User: A tyrosine in a loop of the probable Fe(2+)-trafficking protein lies against the CDR3 of a designed nanobody. How do the two proteins meet?

Target: MSRTIFCTFLQREAEGQDFQLYPGELGKRIYNEISKEAWAQWQHKQTMLINEKKLNMMNAEHRKLLEQEMVNFLFEGKEVHIEGYTPEDKK

Starting nanobody: QWQLVESGGGLVQAGGSLRLSCTASGFTISNFDIGWYRQTAGNEREWVAFIRSDGETYYADSVKGRFTISRDNAKNTVYLQMNSLKPEDTAVYYCAAPLGFGIFSSWGQGTPVTVSS

Here is the predicted structure of the unmutated complex.
Amino acid sequence: MSRTIFCTFLQREAEGQDFQLYPGELGKRIYNEISKEAWAQWQHKQTMLINEKKLNMMNAEHRKLLEQEMVNFLFEGKEVHIEGYTPEDKK
Amino acid sequence: QWQLVESGGGLVQAGGSLRLSCTASGFTISNFDIGWYRQTAGNEREWVAFIRSDGETYYADSVKGRFTISRDNAKNTVYLQMNSLKPEDTAVYYCAAPLGFGIFSSWGQGTPVTVSS
Repeated sequence: MSRTIFCTFLQREAEGQDFQLYPGELGKRIYNEISKEAWAQWQHKQTMLINEKKLNMMNAEHRKLLEQEMVNFLFEGKEVHIEGYTPEDKK
Repeated sequence: QWQLVESGGGLVQAGGSLRLSCTASGFTISNFDIGWYRQTAGNEREWVAFIRSDGETYYADSVKGRFTISRDNAKNTVYLQMNSLKPEDTAVYYCAAPLGFGIFSSWGQGTPVTVSS
């Protein structure tokens, strides 16, 4: 049975993901607030970013860039507060 | 070609313990986060435990207090110590490195765990 959530990205009810896939508060926010539809839009954007910026996913700095881009894309224009996070990473 | 290989699964009675290993080849895990996932027939993979490159650990509620994830960067290996096993823990267990949000390393064959009642 699918879950219905209020998707922050779409600003409406939509089908949520079946399981939490990422840990921490960010992972919980994605599970609770980002629908399958919104997640698919992020994955298209991510693919474009990787190709356009020629990102190497074995490079930790490039992975950090994608994390920031994901947060911006999914939560852009909202008052997003990720507890304990710094602009560069969670160190 | 780089990959993660799971091992250590088996048949165990409820209440028993197993230690799973996830060994990397072709790359060094020290800069990667590593997660354990499990899958039963007909279902999607479910996240179980996660360890960041800096050593911070996270657990799904269903295993918290029973499972412990650890890393040994010198051996290029991540471990999952599974205690107080229940029949509900029966699954094929996989490890993977998240490379992006929605992107993972290639999945291995996994290591089957069967917990008998």

Reply: All structures and binding effects here are computed predictions, not laboratory measurements. Numbering is sequential along each chain, with no antibody scheme.

That tyrosine, target Y22, hydrogen-bonds to the CDR3 backbone. Binder F101 nestles between it and the target's helical residues L26, I30, W39, W42, E67 and M70. CDR2 rests on target P23, while CDR1 reaches target M58 and R63. Each candidate is compared with the parent sequence, the best nanobody so far.

User: Is N31->E/I103->L worth synthesizing if my goal is tighter binding?

Reply: Probably not; predicted binding looks unchanged. In CDR1, E31 keeps the backbone hydrogen bond to target R63. In CDR3, I103 rested against target Q46, whereas leucine only grazes target Y22, Q46, I50 and M57. The parent sequence stays.

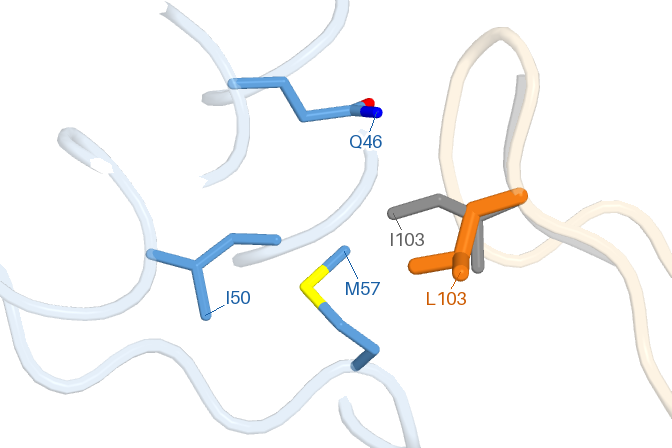
I103->L near target Q46, I50 and M57, with the old side chain gray, the new one orange and target residues blue. Dashes in these pictures mark polar contacts in a single prediction; the description keeps to bonds found in a majority of the models.

User: Would you keep F50->I/I103->E or drop it?

Reply: Drop it; predicted binding suffers. F50 in CDR2 lay against target P23, and I103 against target Q46. This candidate cannot be placed reliably, so its contacts are unknown, and either the lost ring or the added charge could be responsible.

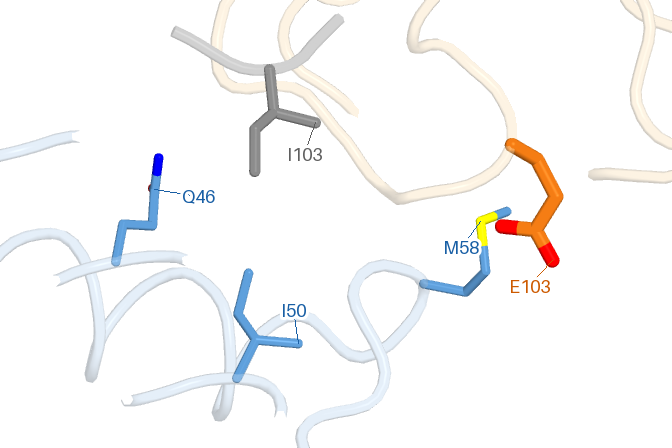
I103->E laid onto the parent's pose, near target Q46, I50 and M58.

User: Does Y58->L/F101->I help or hurt?

Reply: It hurts, in the prediction. Y58 in CDR2 covered target P23 and G24, and F101 filled the largely hydrophobic pocket beside target Y22. With both rings gone, no dependable arrangement emerges, and the pair doesn't show which loss matters.

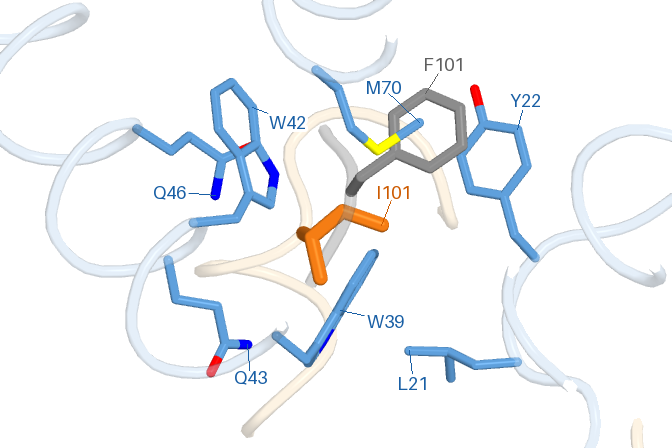
F101->I among target residues including Y22, W39, W42 and M70.

User: In the computational model, does I103->L alone tighten or loosen the complex?

Reply: Neither; modelled binding is about the same. Packing against target Q46 again gives way to glancing contacts, while binder L99 gains contact with target M57. These changes may offset each other, and the substitution is not adopted.

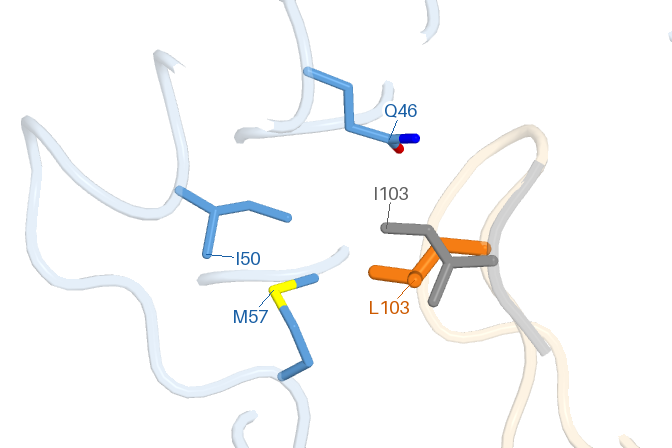
I103->L beside target Q46, I50 and M57.

User: With F50->L/P98->E, is binding tightened or loosened?

Reply: Loosened, by the look of the prediction. F50 leaned on target P23, while P98 in CDR3 only brushed target Y22 and R63. The candidate's placement is too uncertain to show new contacts or assign blame.

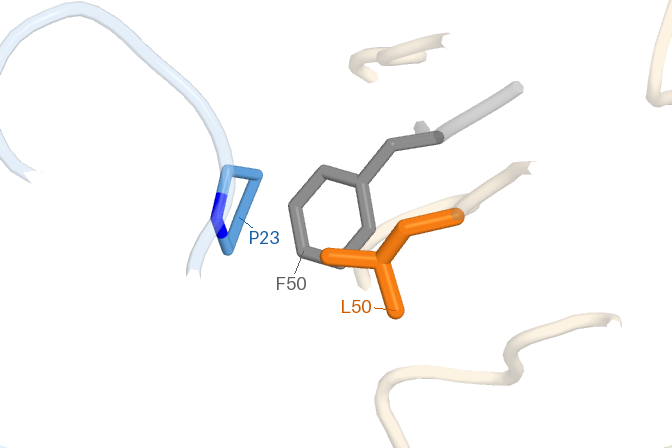
F50->L beside target P23.

User: I34->T: good idea or bad idea for binding?

Reply: Bad idea; predicted binding drops. I34 in CDR1 had no consistent target contact, and the candidate has no clear pose, so contacts don't explain it. This position usually faces the nanobody's core, where polar threonine might support the loops less well.

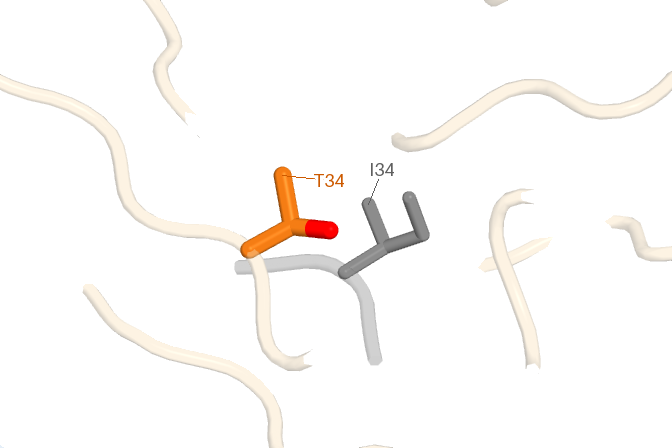
I34->T, with no target residue close enough to be drawn.

User: Is N31->E alone worth making for tighter binding?

Reply: Probably not; computed binding stays about level. Both residues hydrogen-bond to target R63 through the backbone, which plausibly makes the side chain's new charge matter little. No salt bridge appears, and the parent sequence stands.

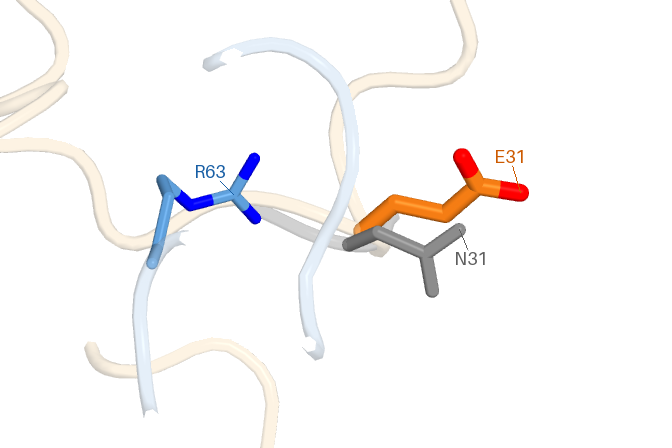
N31->E beside target R63.

User: Would you keep P98->F/F101->I or drop it?

Reply: Either way; predicted binding hardly shifts, so the parent sequence stays. The pose does move. F98 presses against target L21 and Y22, while I101 retains part of the pocket but loses target W39, W42 and Q46.

Binder D33 and Y37 gain hydrogen bonds to target Y22 and the L21 backbone respectively, and binder R45 meets target F19. In exchange, CDR1 releases target R63, and binder G102 loses its bond to target Y22. Gains and losses seem to cancel.

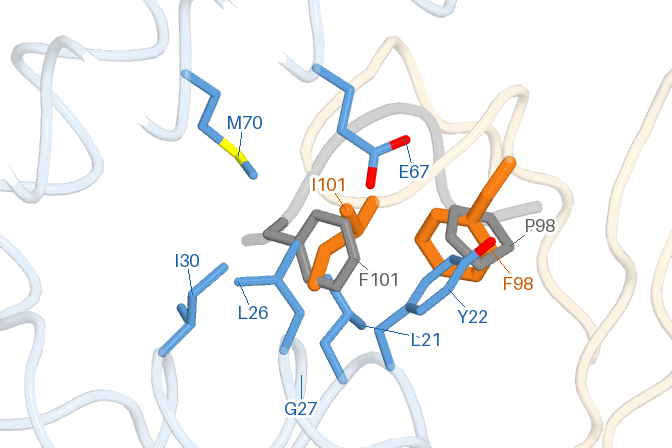
P98->F/F101->I near target L21, Y22, L26, I30 and M70, with the old binder laid onto the new pose.

User: Does N31->R/F50->R help or hurt?

Reply: It is predicted to hurt. N31 bonded to target R63 and F50 covered target P23, but neither arginine can be located reliably. Repulsion from R63 and a charge on the nonpolar proline patch are both possible causes.

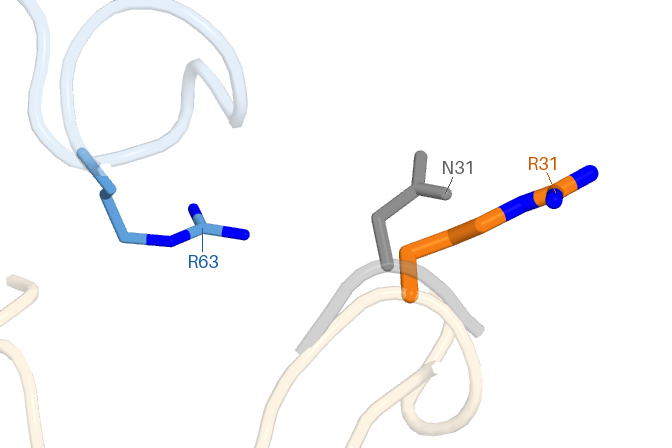
N31->R laid onto the parent's pose, beside target R63.

User: In the model, does F101->I alone tighten or loosen the complex?

Reply: It loosens the modelled complex. Phenylalanine spanned the pocket from target Y22 to W42 and M70, and the smaller, branched isoleucine yields no settled pose. Since P98->F/F101->I held level, F98 apparently compensates for this loss.

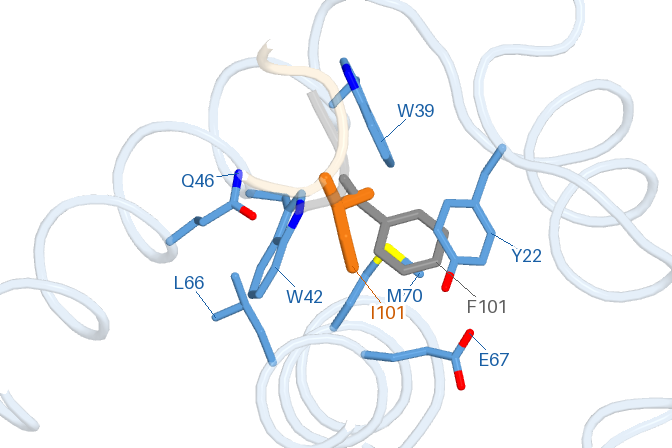
F101->I among target residues including Y22, W39, W42 and M70.

User: With F101->K, is binding tightened or loosened?

Reply: Loosened, going by the prediction. No trustworthy contacts replace those of the ring. Lysine would bring a charge among the target's aromatic and aliphatic side chains, a cost that target E67 seemingly cannot repay.

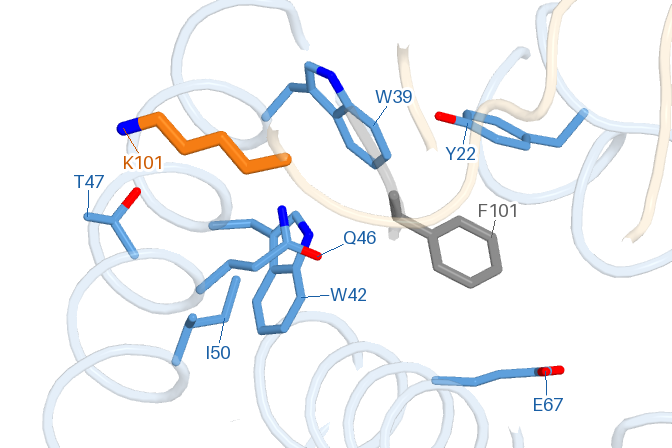
F101->K laid onto the parent's pose, near target Y22, W39, W42 and E67.

User: F50->M/F101->Q: good idea or bad idea?

Reply: Bad idea; expected affinity falls. The rings that met target P23 and the pocket both become flexible chains, and the binding geometry is unresolved. Polar glutamine probably suits the pocket poorly, though its effect isn't separated from methionine's.

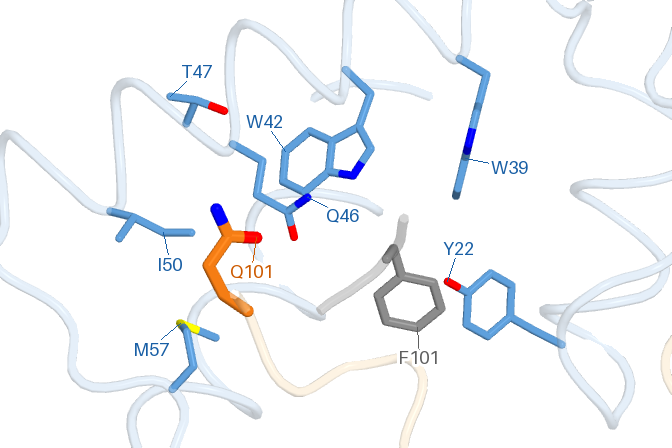
F101->Q laid onto the parent's pose, near target Y22, W39, W42 and Q46.

User: Is F101->Y/F104->T worth synthesizing?

Reply: No, it is predicted to bind worse. Both CDR3 phenylalanines touched target Y22, and the candidate finds no convincing fit. The pocket may not accommodate tyrosine's hydroxyl, or threonine may be too small to replace F104.

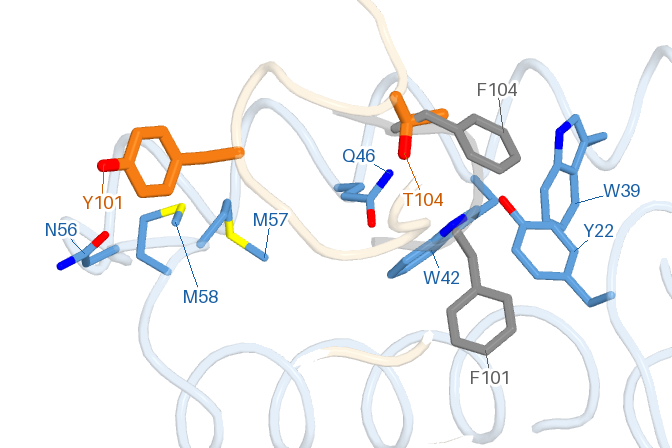
F101->Y/F104->T laid onto the parent's pose, near target Y22, W39, W42 and M57.

User: Would you keep P98->E alone or drop it?

Reply: Drop it; modelled binding suffers. Proline only skimmed target Y22 and R63, and where glutamate would sit is unclear. Other candidates aside, F98 found a place against target L21 and Y22, so the charge seems a likelier problem than losing proline's rigidity.

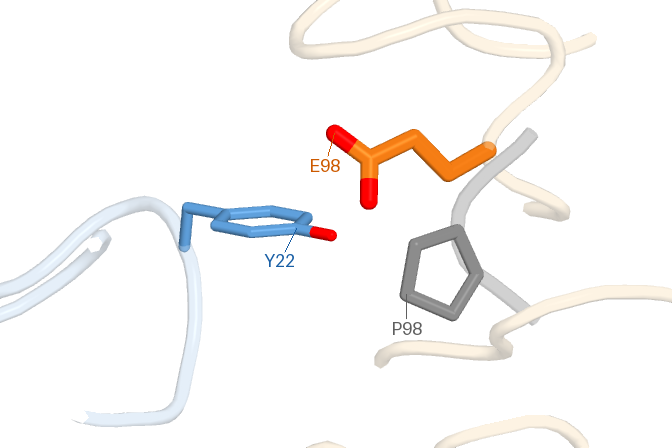
P98->E beside target Y22.

User: Does F50->L alone help or hurt?

Reply: It hurts predicted binding. Without the ring against target P23, the nanobody has no well-defined placement. Aromatic faces stack well on proline, which may be why leucine's hydrophobicity isn't enough.

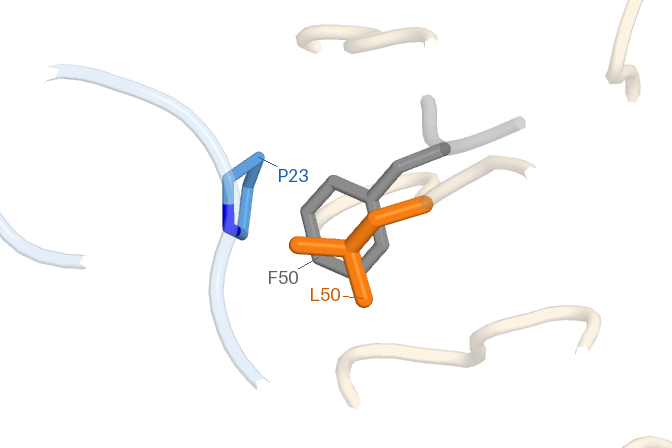
F50->L next to target P23.

User: In the model, does F50->W/P98->I tighten or loosen the complex?

Reply: It tightens the modelled complex greatly, and this becomes the parent sequence. W50 keeps target P23 and also reaches Y22. I98 sits against target L21, where proline offered only faint contacts nearby.

The pose shifts. Binder N31 meets target M58, and binder Y37 hydrogen-bonds to the target's L21 backbone. Binder E44 leaves the like-charged target D18 and hydrogen-bonds to target Y31. Binder W2 loses target M58, and binder F32 loses target R63. Fuller coverage of the target loop plausibly drives the gain, but neither substitution can be credited alone.

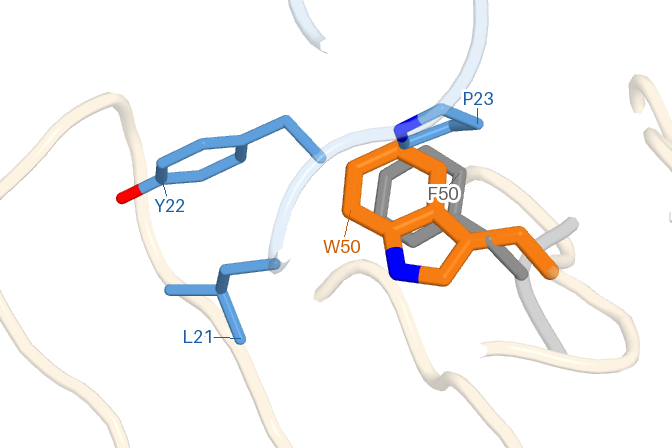
F50->W beside target L21, Y22 and P23.

User: With I98->W on that parent sequence, is binding tightened or loosened?

Reply: Loosened sharply, by the look of the prediction, so I98 stays. Isoleucine fitted against target L21, whereas tryptophan leaves the pose in doubt. Its double ring is probably too bulky here.

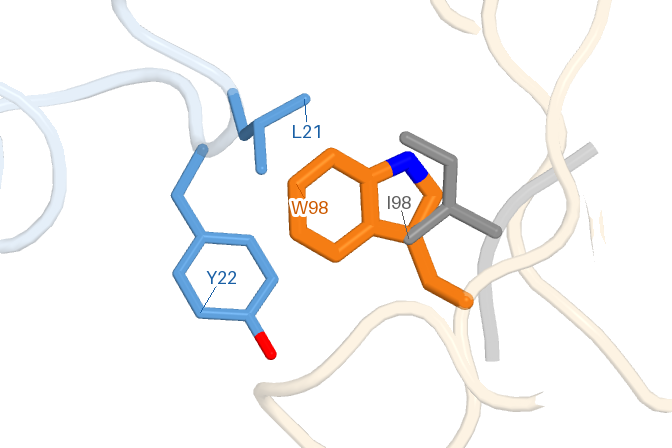
I98->W beside target L21 and Y22.

User: N31->W/W50->V: good idea or bad idea?

Reply: Bad idea; predicted binding drops steeply. N31 touched target M58 and bonded to R63, while W50 covered target Y22 and P23. No credible arrangement replaces that. Losing the ring at 50 fits the earlier F50->L result, though bulk at 31 may contribute.

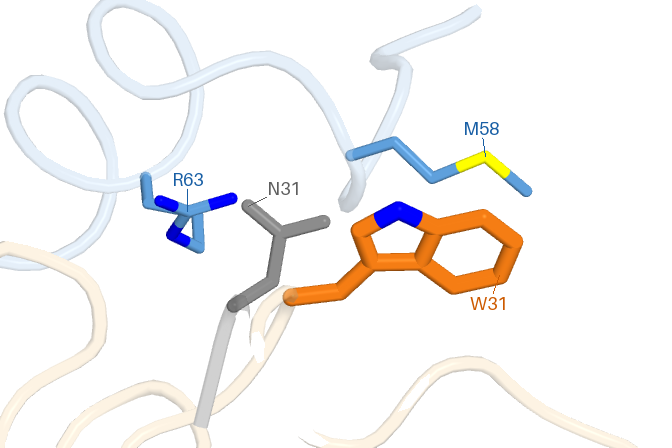
N31->W near target M58 and R63.

User: Is I103->L on the current parent sequence worth synthesizing for tighter binding?

Reply: Yes, likely worth it; predicted binding improves, and the substitution is carried forward. Both isomers lie against target Q46 and M57, so the contacts don't explain the gain. It was neutral in the starting design, which suggests that leucine's shape better suits the shifted pose.

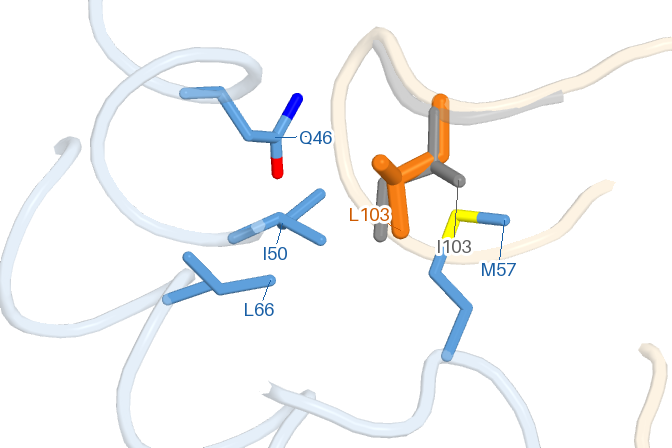
I103->L near target Q46, I50, M57 and L66.

User: Which design comes out best overall?

Reply: The one carrying F50->W/P98->I/I103->L. It is predicted to bind far better than the start, with moderate confidence in its interface.

Final nanobody: QWQLVESGGGLVQAGGSLRLSCTASGFTISNFDIGWYRQTAGNEREWVAWIRSDGETYYADSVKGRFTISRDNAKNTVYLQMNSLKPEDTAVYYCAAILGFGLFSSWGQGTPVTVSS

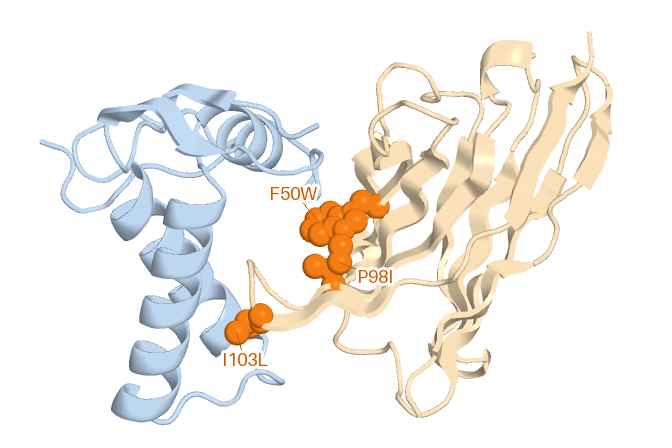
The whole final complex, with the target pale blue, the binder pale orange and the side chains from F50->W/P98->I/I103->L as orange spheres.

User: What does this target want from a binder?

Reply: The predictions favor phenylalanine at binder position 101, in the pocket lined by target Y22, L26, I30, W39 and M70, with CDR3 backbone hydrogen bonds to target Y22, W42, Q43 and Q46. Along the target's L21 to P23 stretch, they favor an aromatic at binder 50 and a medium-sized hydrophobic residue at 98, best as tryptophan and isoleucine together. With that pair present, leucine is preferred at 103, against target Q46 and M57.

The framework also takes part in the final model: binder Y37, R45 and W107 cover target F19, and binder E44 forms a salt bridge with target R3. Binder position 31 holds target R63 through a backbone bond, and glutamate there offered no advantage.

The predictions argue against removing the ring at 50, putting glutamate or tryptophan at 98, and replacing I34 with threonine. They also disfavor lysine at 101, or isoleucine there without a compensating change.